Q: The target is an NfeD-like C-terminal domain-containing protein from Gammaproteobacteria.

Target sequence: MLFRIIELTQGNLNNNHLYLSSIIDLFPADSIGGPNESELGAQLEIHCGIAEPILTDIAGDKKIFRKRSWVGDFFQSHSLSAGNRIIIEKTGINRYHIYPVRA

Starting nanobody: QVKLEESGGGLVQAGGSLRLSCAASGRISGIDYVGWFRQTPGKERELVAAINWSDGSAHYADSVKGRFTISRDNAKSTVYLQMNSLKPEDTAVYYCAANDRARNTAYWGPGTQVTVSS

This is the structural model for those sequences.
């Protein structure tokens, strides 16, 4: 079982992005798709405390989760702000659990 | 490979304290984090605390912040979890884990039971 801890920036909050470049080695190479929806990679199952898991690949240009609508809800439901930290834990071959940790 | 072994678990009354130890042996190069996770039957494992191996910074679950402290020995072979003000909901099997980023894997101890009675 593998995990990474990342610190959120104001850019994450402003754009509802989770930037994965620094931790890209946690994800299967085939989950990295092209820059747009016509070039989807393999789907990941993201569990983040929202009622249903998220299915998404990684957009290859910015190295972010392609589906982003859930990211703002995740930040709000956990009262996250810049400087806060999250853990990304690989819990299965394409299954990830994402949740906050505190300093 | 790295082997981890937890110790210090046991039965304690609510409000009491325990100190868990995680002794590491073997090749530790490439480890970026060492952490304590806990699991109760029927639930997903959750992070309790983690320490960055290079700079010593600590991270805690909300449920334990202010009560638990993670630390490492300056000799770099042992990680500790000081657990104070224990509550019945802290009852779980506690696992030490080392994240080996260089080898894209993690190492886990066999776990130690902590039971907090009311």

A: Every structure here, and every gain or loss in binding, is computed rather than measured.

Q: With each chain numbered sequentially, the first variant makes D32E and Y33G in the binder's CDR1. D32 has no lasting target contact, while Y33 rests against the target's F3 and I5. Does binding get worse or better?

A: Far worse, most likely. The variant cannot be placed reliably on the target. Glycine removes the ring covering two hydrophobic strand residues, a plausible cause, though D32E may contribute. The starting design remains the template, the best design so far and the basis for further edits.

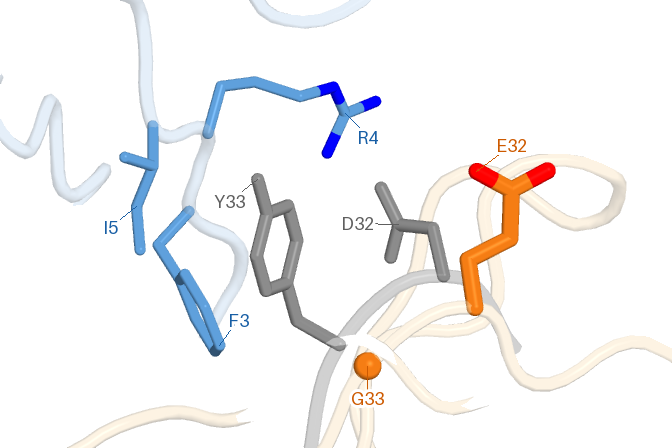
Y33G and D32E are overlaid on the template's pose near target F3, R4 and I5, with old side chains gray, new ones orange and target residues blue. Throughout, dashed lines are the polar contacts of just the one model drawn; the text counts only contacts that most of the models share.

Q: Binder A58 in CDR2 grazes the target's R102 and A103, and A106 in CDR3 lies against target M1 and L2. How would binding shift with A58V and A106D?

A: It would likely weaken. V58 keeps the same faint contacts. D106 lies against target M1, L2 and F3 and hydrogen-bonds to the backbone of the latter two. Those bonds may not repay the cost of stripping water from a carboxylate among nonpolar residues, but neither edit is tested alone.

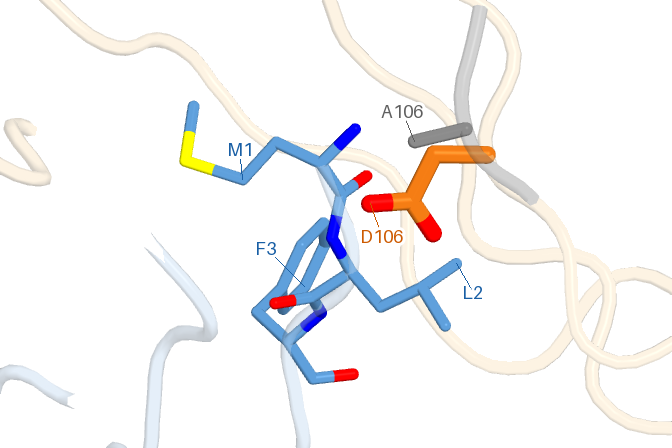
A106D is shown with target M1, L2 and F3.

Q: Y33F alters the ring against target F3 and I5, and T105M replaces a CDR3 residue that brushes target L2. Claim: this variant binds better than the template. Agree or disagree?

A: Disagree; it is predicted to bind far worse, and no dependable complex emerges. Phenylalanine keeps the ring, so the known contacts don't explain the loss. The missing hydroxyl or the longer methionine could be responsible.

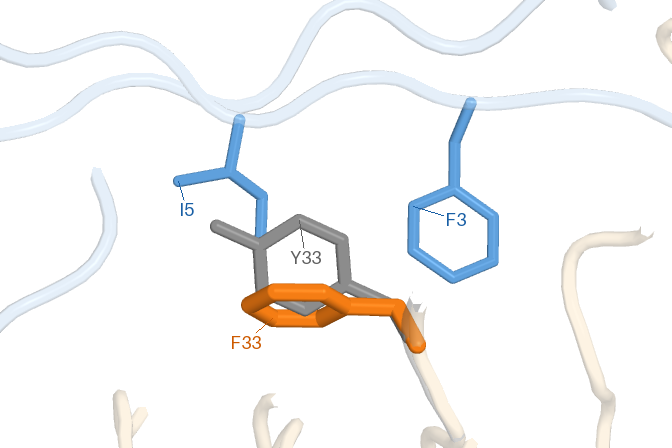
Y33F is overlaid on the template's pose beside target F3 and I5.

Q: Binder A50 in CDR2 just reaches target I5, and N104 in CDR3 skims target L2, R4 and D25. Are A50D and N104S likely to hurt the interaction?

A: Yes, they likely hurt it badly. The binder's placement becomes uncertain. A charge next to the target's hydrophobic I5 is a reasonable suspect, although this pair cannot separate the two edits.

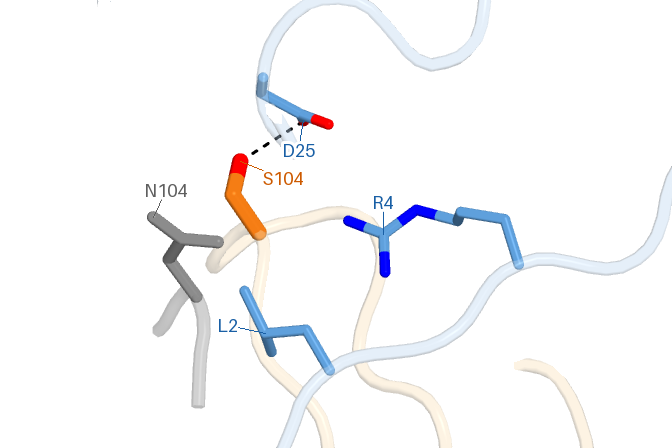
N104S appears with target L2, R4 and D25.

Q: Binder H59 in CDR2 sits against target I5, R85 and V101 and hydrogen-bonds to R85. Does H59I, together with N104W at that lightly touching CDR3 position, hurt binding?

A: Yes, it is predicted to hurt severely, leaving no trustworthy pose. Isoleucine's side chain cannot supply histidine's hydrogen bond, and tryptophan may be too bulky for the space by target L2, R4 and D25.

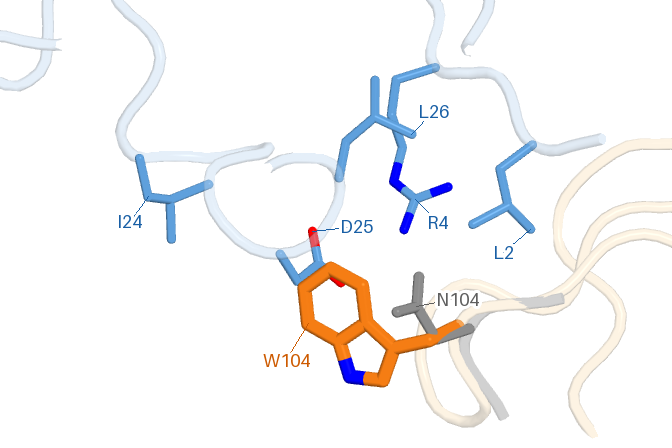
N104W is superimposed on the template's pose among target L2, R4, I24, D25 and L26.

Q: Binder N52 in CDR2 has no stable target contact. N99 in CDR3 leans on target F3 and hydrogen-bonds to its backbone. Are N52R and N99D bad news for binding?

A: No, the prediction is good news, and both edits enter the template. D99 keeps the contacts with target F3, reaches L2 and forms a salt bridge with R4. Elsewhere, binder A58 gains a backbone hydrogen bond to target R85 and binder Y60 meets target A103, while binder A106 loses its packing against target L2.

Aspartate is about the size of asparagine, so it plausibly preserves the fit while adding a complementary charge. R52 still has no steady partner, though an indirect contribution remains possible.

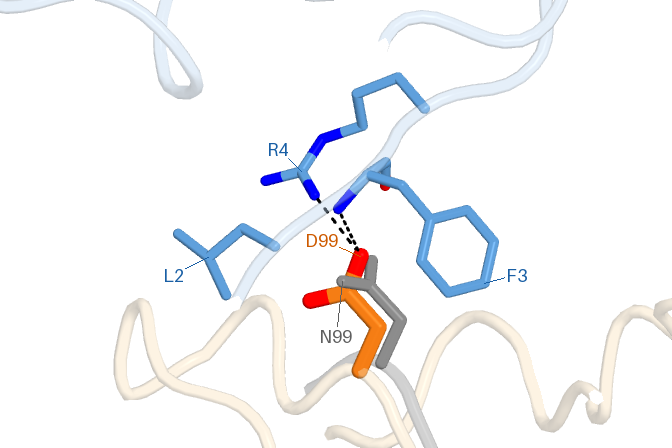
N99D is shown beside target L2, F3 and R4.

Q: Binder D99 now engages target L2, F3 and R4, and A106 rests on target M1. Does binding get worse or better with D99E and A106F?

A: Much worse, most likely, with no convincing bound arrangement. Glutamate retains the charge, but its extra carbon may push the carboxylate out of register with the target's backbone and R4. Phenylalanine might also crowd the target's N-terminus.

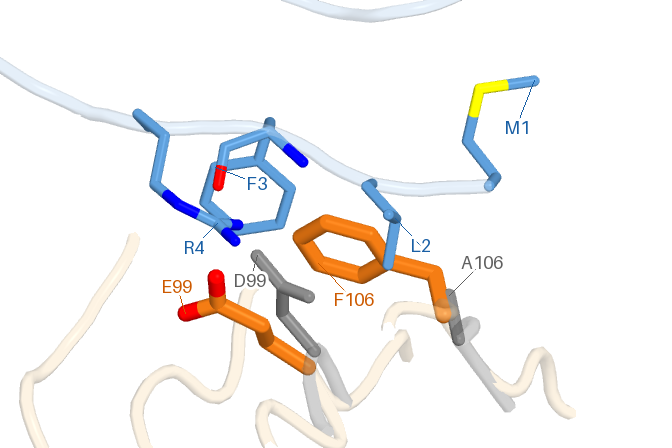
D99E and A106F are laid over the template's pose with target M1, L2, F3 and R4.

Q: In the template, N104 lightly touches target L2 and D25, and T105 brushes target M1 and L2. How would binding shift if the binder took on N104S and T105Q?

A: It would probably strengthen, so both edits are carried forward. S104 settles against target M1, Q105 only grazes it, and binder A106 regains target L2. The smaller serine may let CDR3 sit closer to the target's N-terminus, though the credit belongs to the pair. N104S also accompanies A50D in an earlier variant, and this result points toward the aspartate as the problem there, although the templates differ.

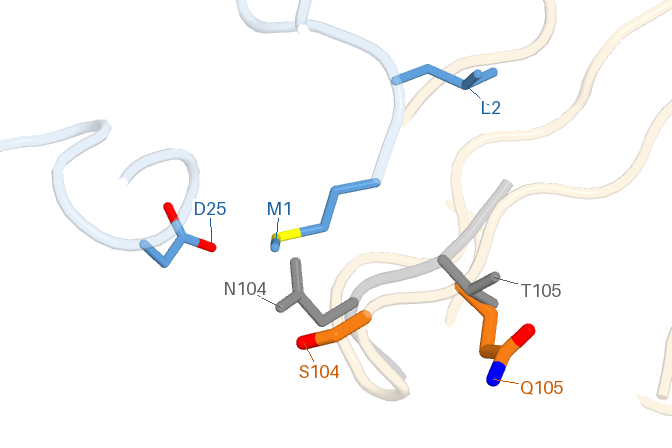
N104S and T105Q appear with target M1, L2 and D25.

Q: I28T changes a CDR1 residue with no persistent target contact, and S104N restores asparagine where serine meets target M1. Claim: this variant is a better binder than the template. Agree or disagree?

A: Disagree; it is expected to bind worse. N104 also lies against target M1, so the contacts offer no clear explanation. The result fits a preference for serine, but I28T could instead affect the shape of CDR1.

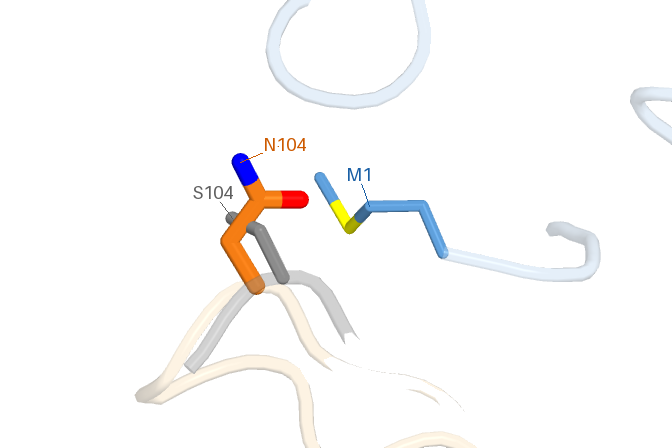
S104N is shown next to target M1.

Q: Binder A58 has its backbone bond to target R85. R101 in CDR3 forms a salt bridge with target D25, hydrogen-bonds to the backbone of target S22 and lies against target R4 despite their like charges. Are A58P and R101K likely to hurt the interaction?

A: Yes, they likely hurt it greatly, and the binder finds no reliable position. Lysine keeps the charge but lacks arginine's flat guanidinium group, which may be what serves all three partners at once. Proline removes a backbone NH and could distort the stretch facing target R85.

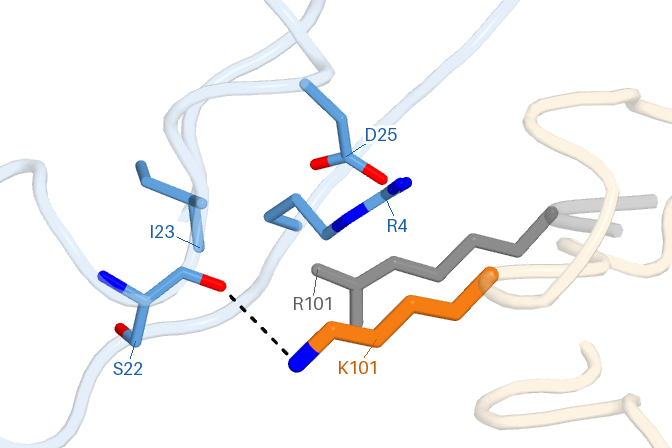
R101K is shown among target R4, S22, I23 and D25.

Q: Binder H59 still contacts target I5, R85 and V101, while Q105 scarcely reaches target M1. Do H59L and Q105F hurt binding?

A: Yes, modelled binding drops sharply, with no credible pose. Leucine, like isoleucine, gives up the side-chain hydrogen bond to target R85, suggesting that hydrophobic bulk alone is insufficient here. Both variants also add an aromatic residue to CDR3, however, which could share the blame.

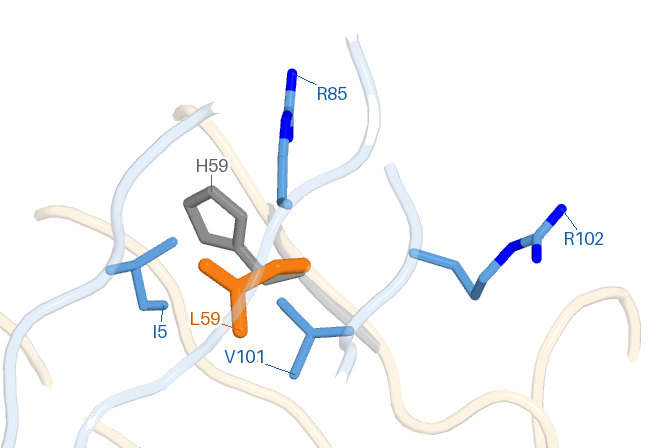
H59L is overlaid on the template's pose near target I5, R85, V101 and R102.

Q: A58G changes the residue bonded to target R85, and R101T replaces the arginine spanning target R4, S22 and D25. Is that bad news for binding?

A: Yes, very bad news by prediction. How this variant would dock is unclear. Threonine is uncharged and probably too short to span those partners, while glycine may loosen the binder's backbone beside H59.

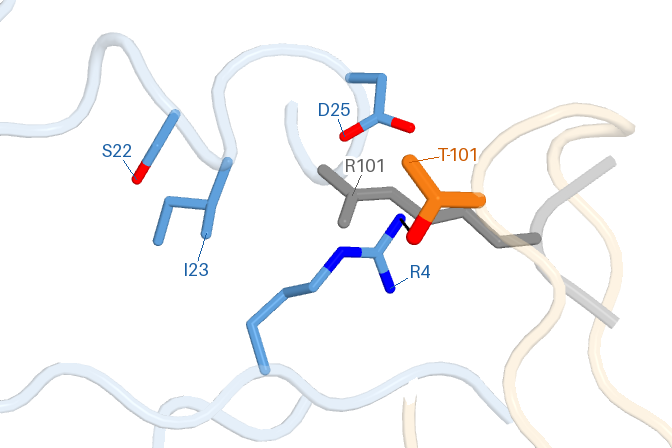
R101T appears with target R4, S22, I23 and D25.

Q: Binder Y33 covers target F3 and I5, and A97, at the base of CDR3, just touches target L2. Does binding get worse or better with Y33F and A97P?

A: Far worse, most likely. F33 still covers the same pair, and P97 presses against target L2. Binder D99 gains a hydrogen bond to the target backbone at M1 but loses one at L2. Farther away, binder A58 loses its bond to target R85, and binder Y60 its packing with target A103.

Proline may reshape CDR3 and shift the whole binder. Yet both variants containing Y33F fare poorly, so the hydroxyl may matter in a way the contacts don't reveal.

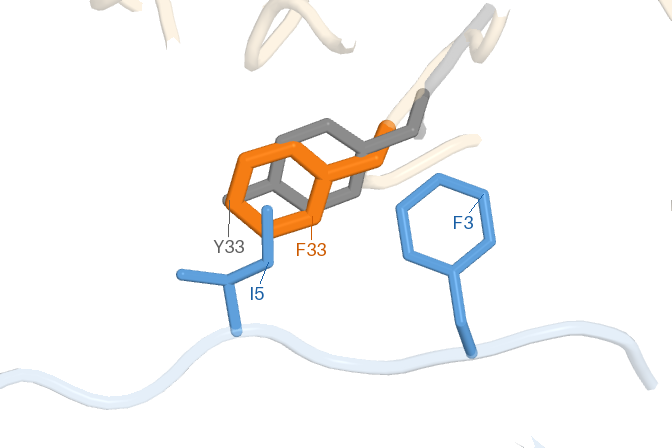
Y33F is shown against target F3 and I5.

Q: How would binding shift with A58Y and R101H, which put rings in place of the alanine bonded to target R85 and the arginine paired with target D25?

A: It would likely weaken a great deal, and no well-defined complex results. Histidine is shorter than arginine and mostly neutral, so it probably cannot maintain the salt bridge. Tyrosine may also be hard to accommodate near the target's C-terminus.

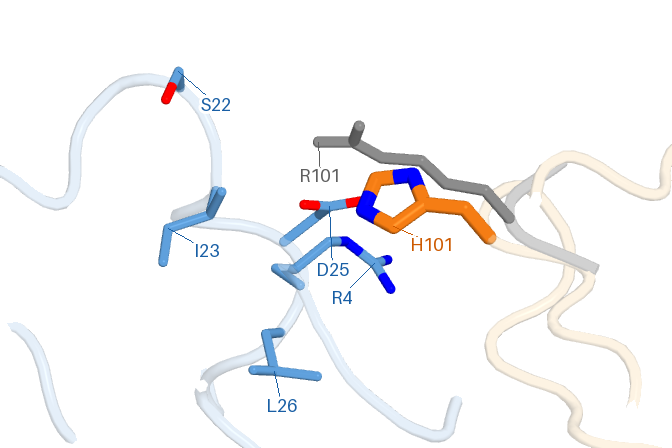
R101H is superimposed on the template's pose with target R4, S22, I23, D25 and L26.

Q: Binder D99 lies against target M1 and L2, bonds to the backbone of L2 and F3, and pairs with R4. Claim: D99Y, with A58V opposite target R85, improves on the template. Agree or disagree?

A: Disagree; computed binding is far worse, and the pose is uncertain. Tyrosine removes the negative charge and puts a large ring where a compact carboxylate fits. That seems the likelier cause, though A58V also appears in an earlier unfavorable pair.

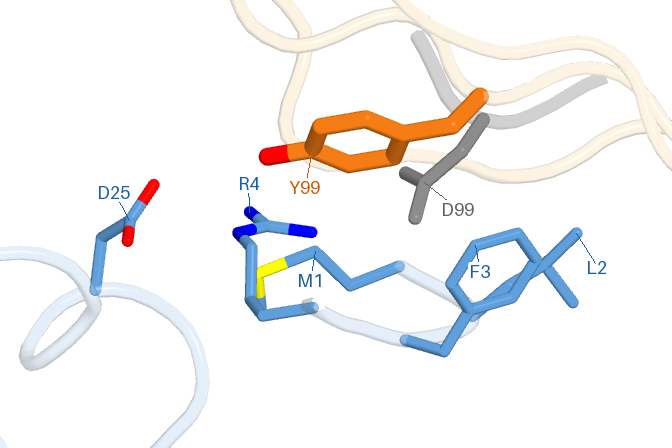
D99Y is laid over the template's pose near target M1, L2, F3, R4 and D25.

Q: Y33H changes the ring on target F3 and I5, and R101P replaces the link to target R4, S22 and D25. Are they likely to hurt the interaction?

A: Yes, they likely do major harm, with no dependable placement of the binder. Histidine offers a smaller, more polar cover for the hydrophobic patch. Proline cannot reproduce arginine's polar contacts and may bend CDR3.

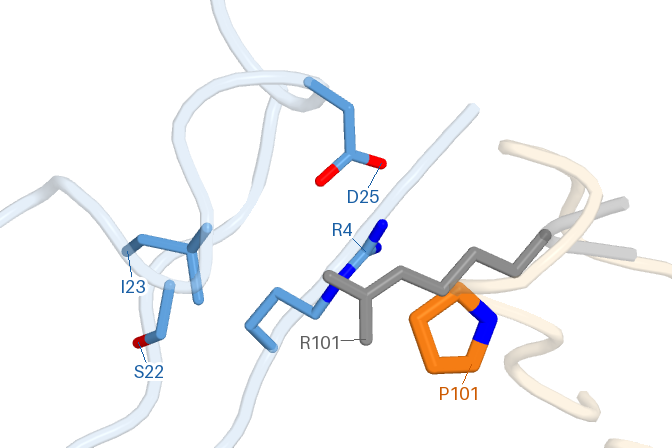
R101P is shown with target R4, S22, I23 and D25.

Q: Which design comes out best overall?

A: The template carrying N52R, N99D, N104S and T105Q. It is predicted to bind far better than the start, with moderate confidence in its modelled interface.

Final sequence: QVKLEESGGGLVQAGGSLRLSCAASGRISGIDYVGWFRQTPGKERELVAAIRWSDGSAHYADSVKGRFTISRDNAKSTVYLQMNSLKPEDTAVYYCAADDRARSQAYWGPGTQVTVSS

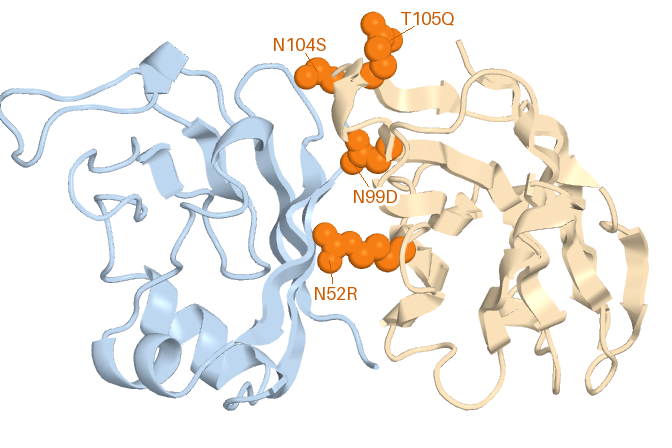
The whole final complex shows the target in pale blue and the binder in pale orange, with side chains that differ from the start as orange spheres.

Q: What does this target want from a binder?

A: The predictions favor a CDR3 that follows the target's N-terminus: a short acidic side chain at binder position 99 for target R4 and the nearby backbone, and arginine at 101 for target S22 and D25. Small residues, S104 and A106, fit against target M1 and L2.

They also favor covering target F3 and I5 with binder Y33, helped at F3 by F37 and A50, and keeping binder H59, which combines packing with a hydrogen bond to target R85. The unedited framework completes the modelled interface. Binder E44, R45 and D62 form salt bridges with target R95, E89 and R102, respectively. Binder Y60 and K65 bond to the target's C-terminal backbone, while L47 and W108 meet target Y99 and L2.

Because the edits come in pairs, lessons about single positions remain inferences. The predictions discourage acids at binder positions 50 and 106, larger residues at 99, aliphatic replacements at 59, proline at 97, and exchanging Y33, A58 or R101, even for close chemical relatives.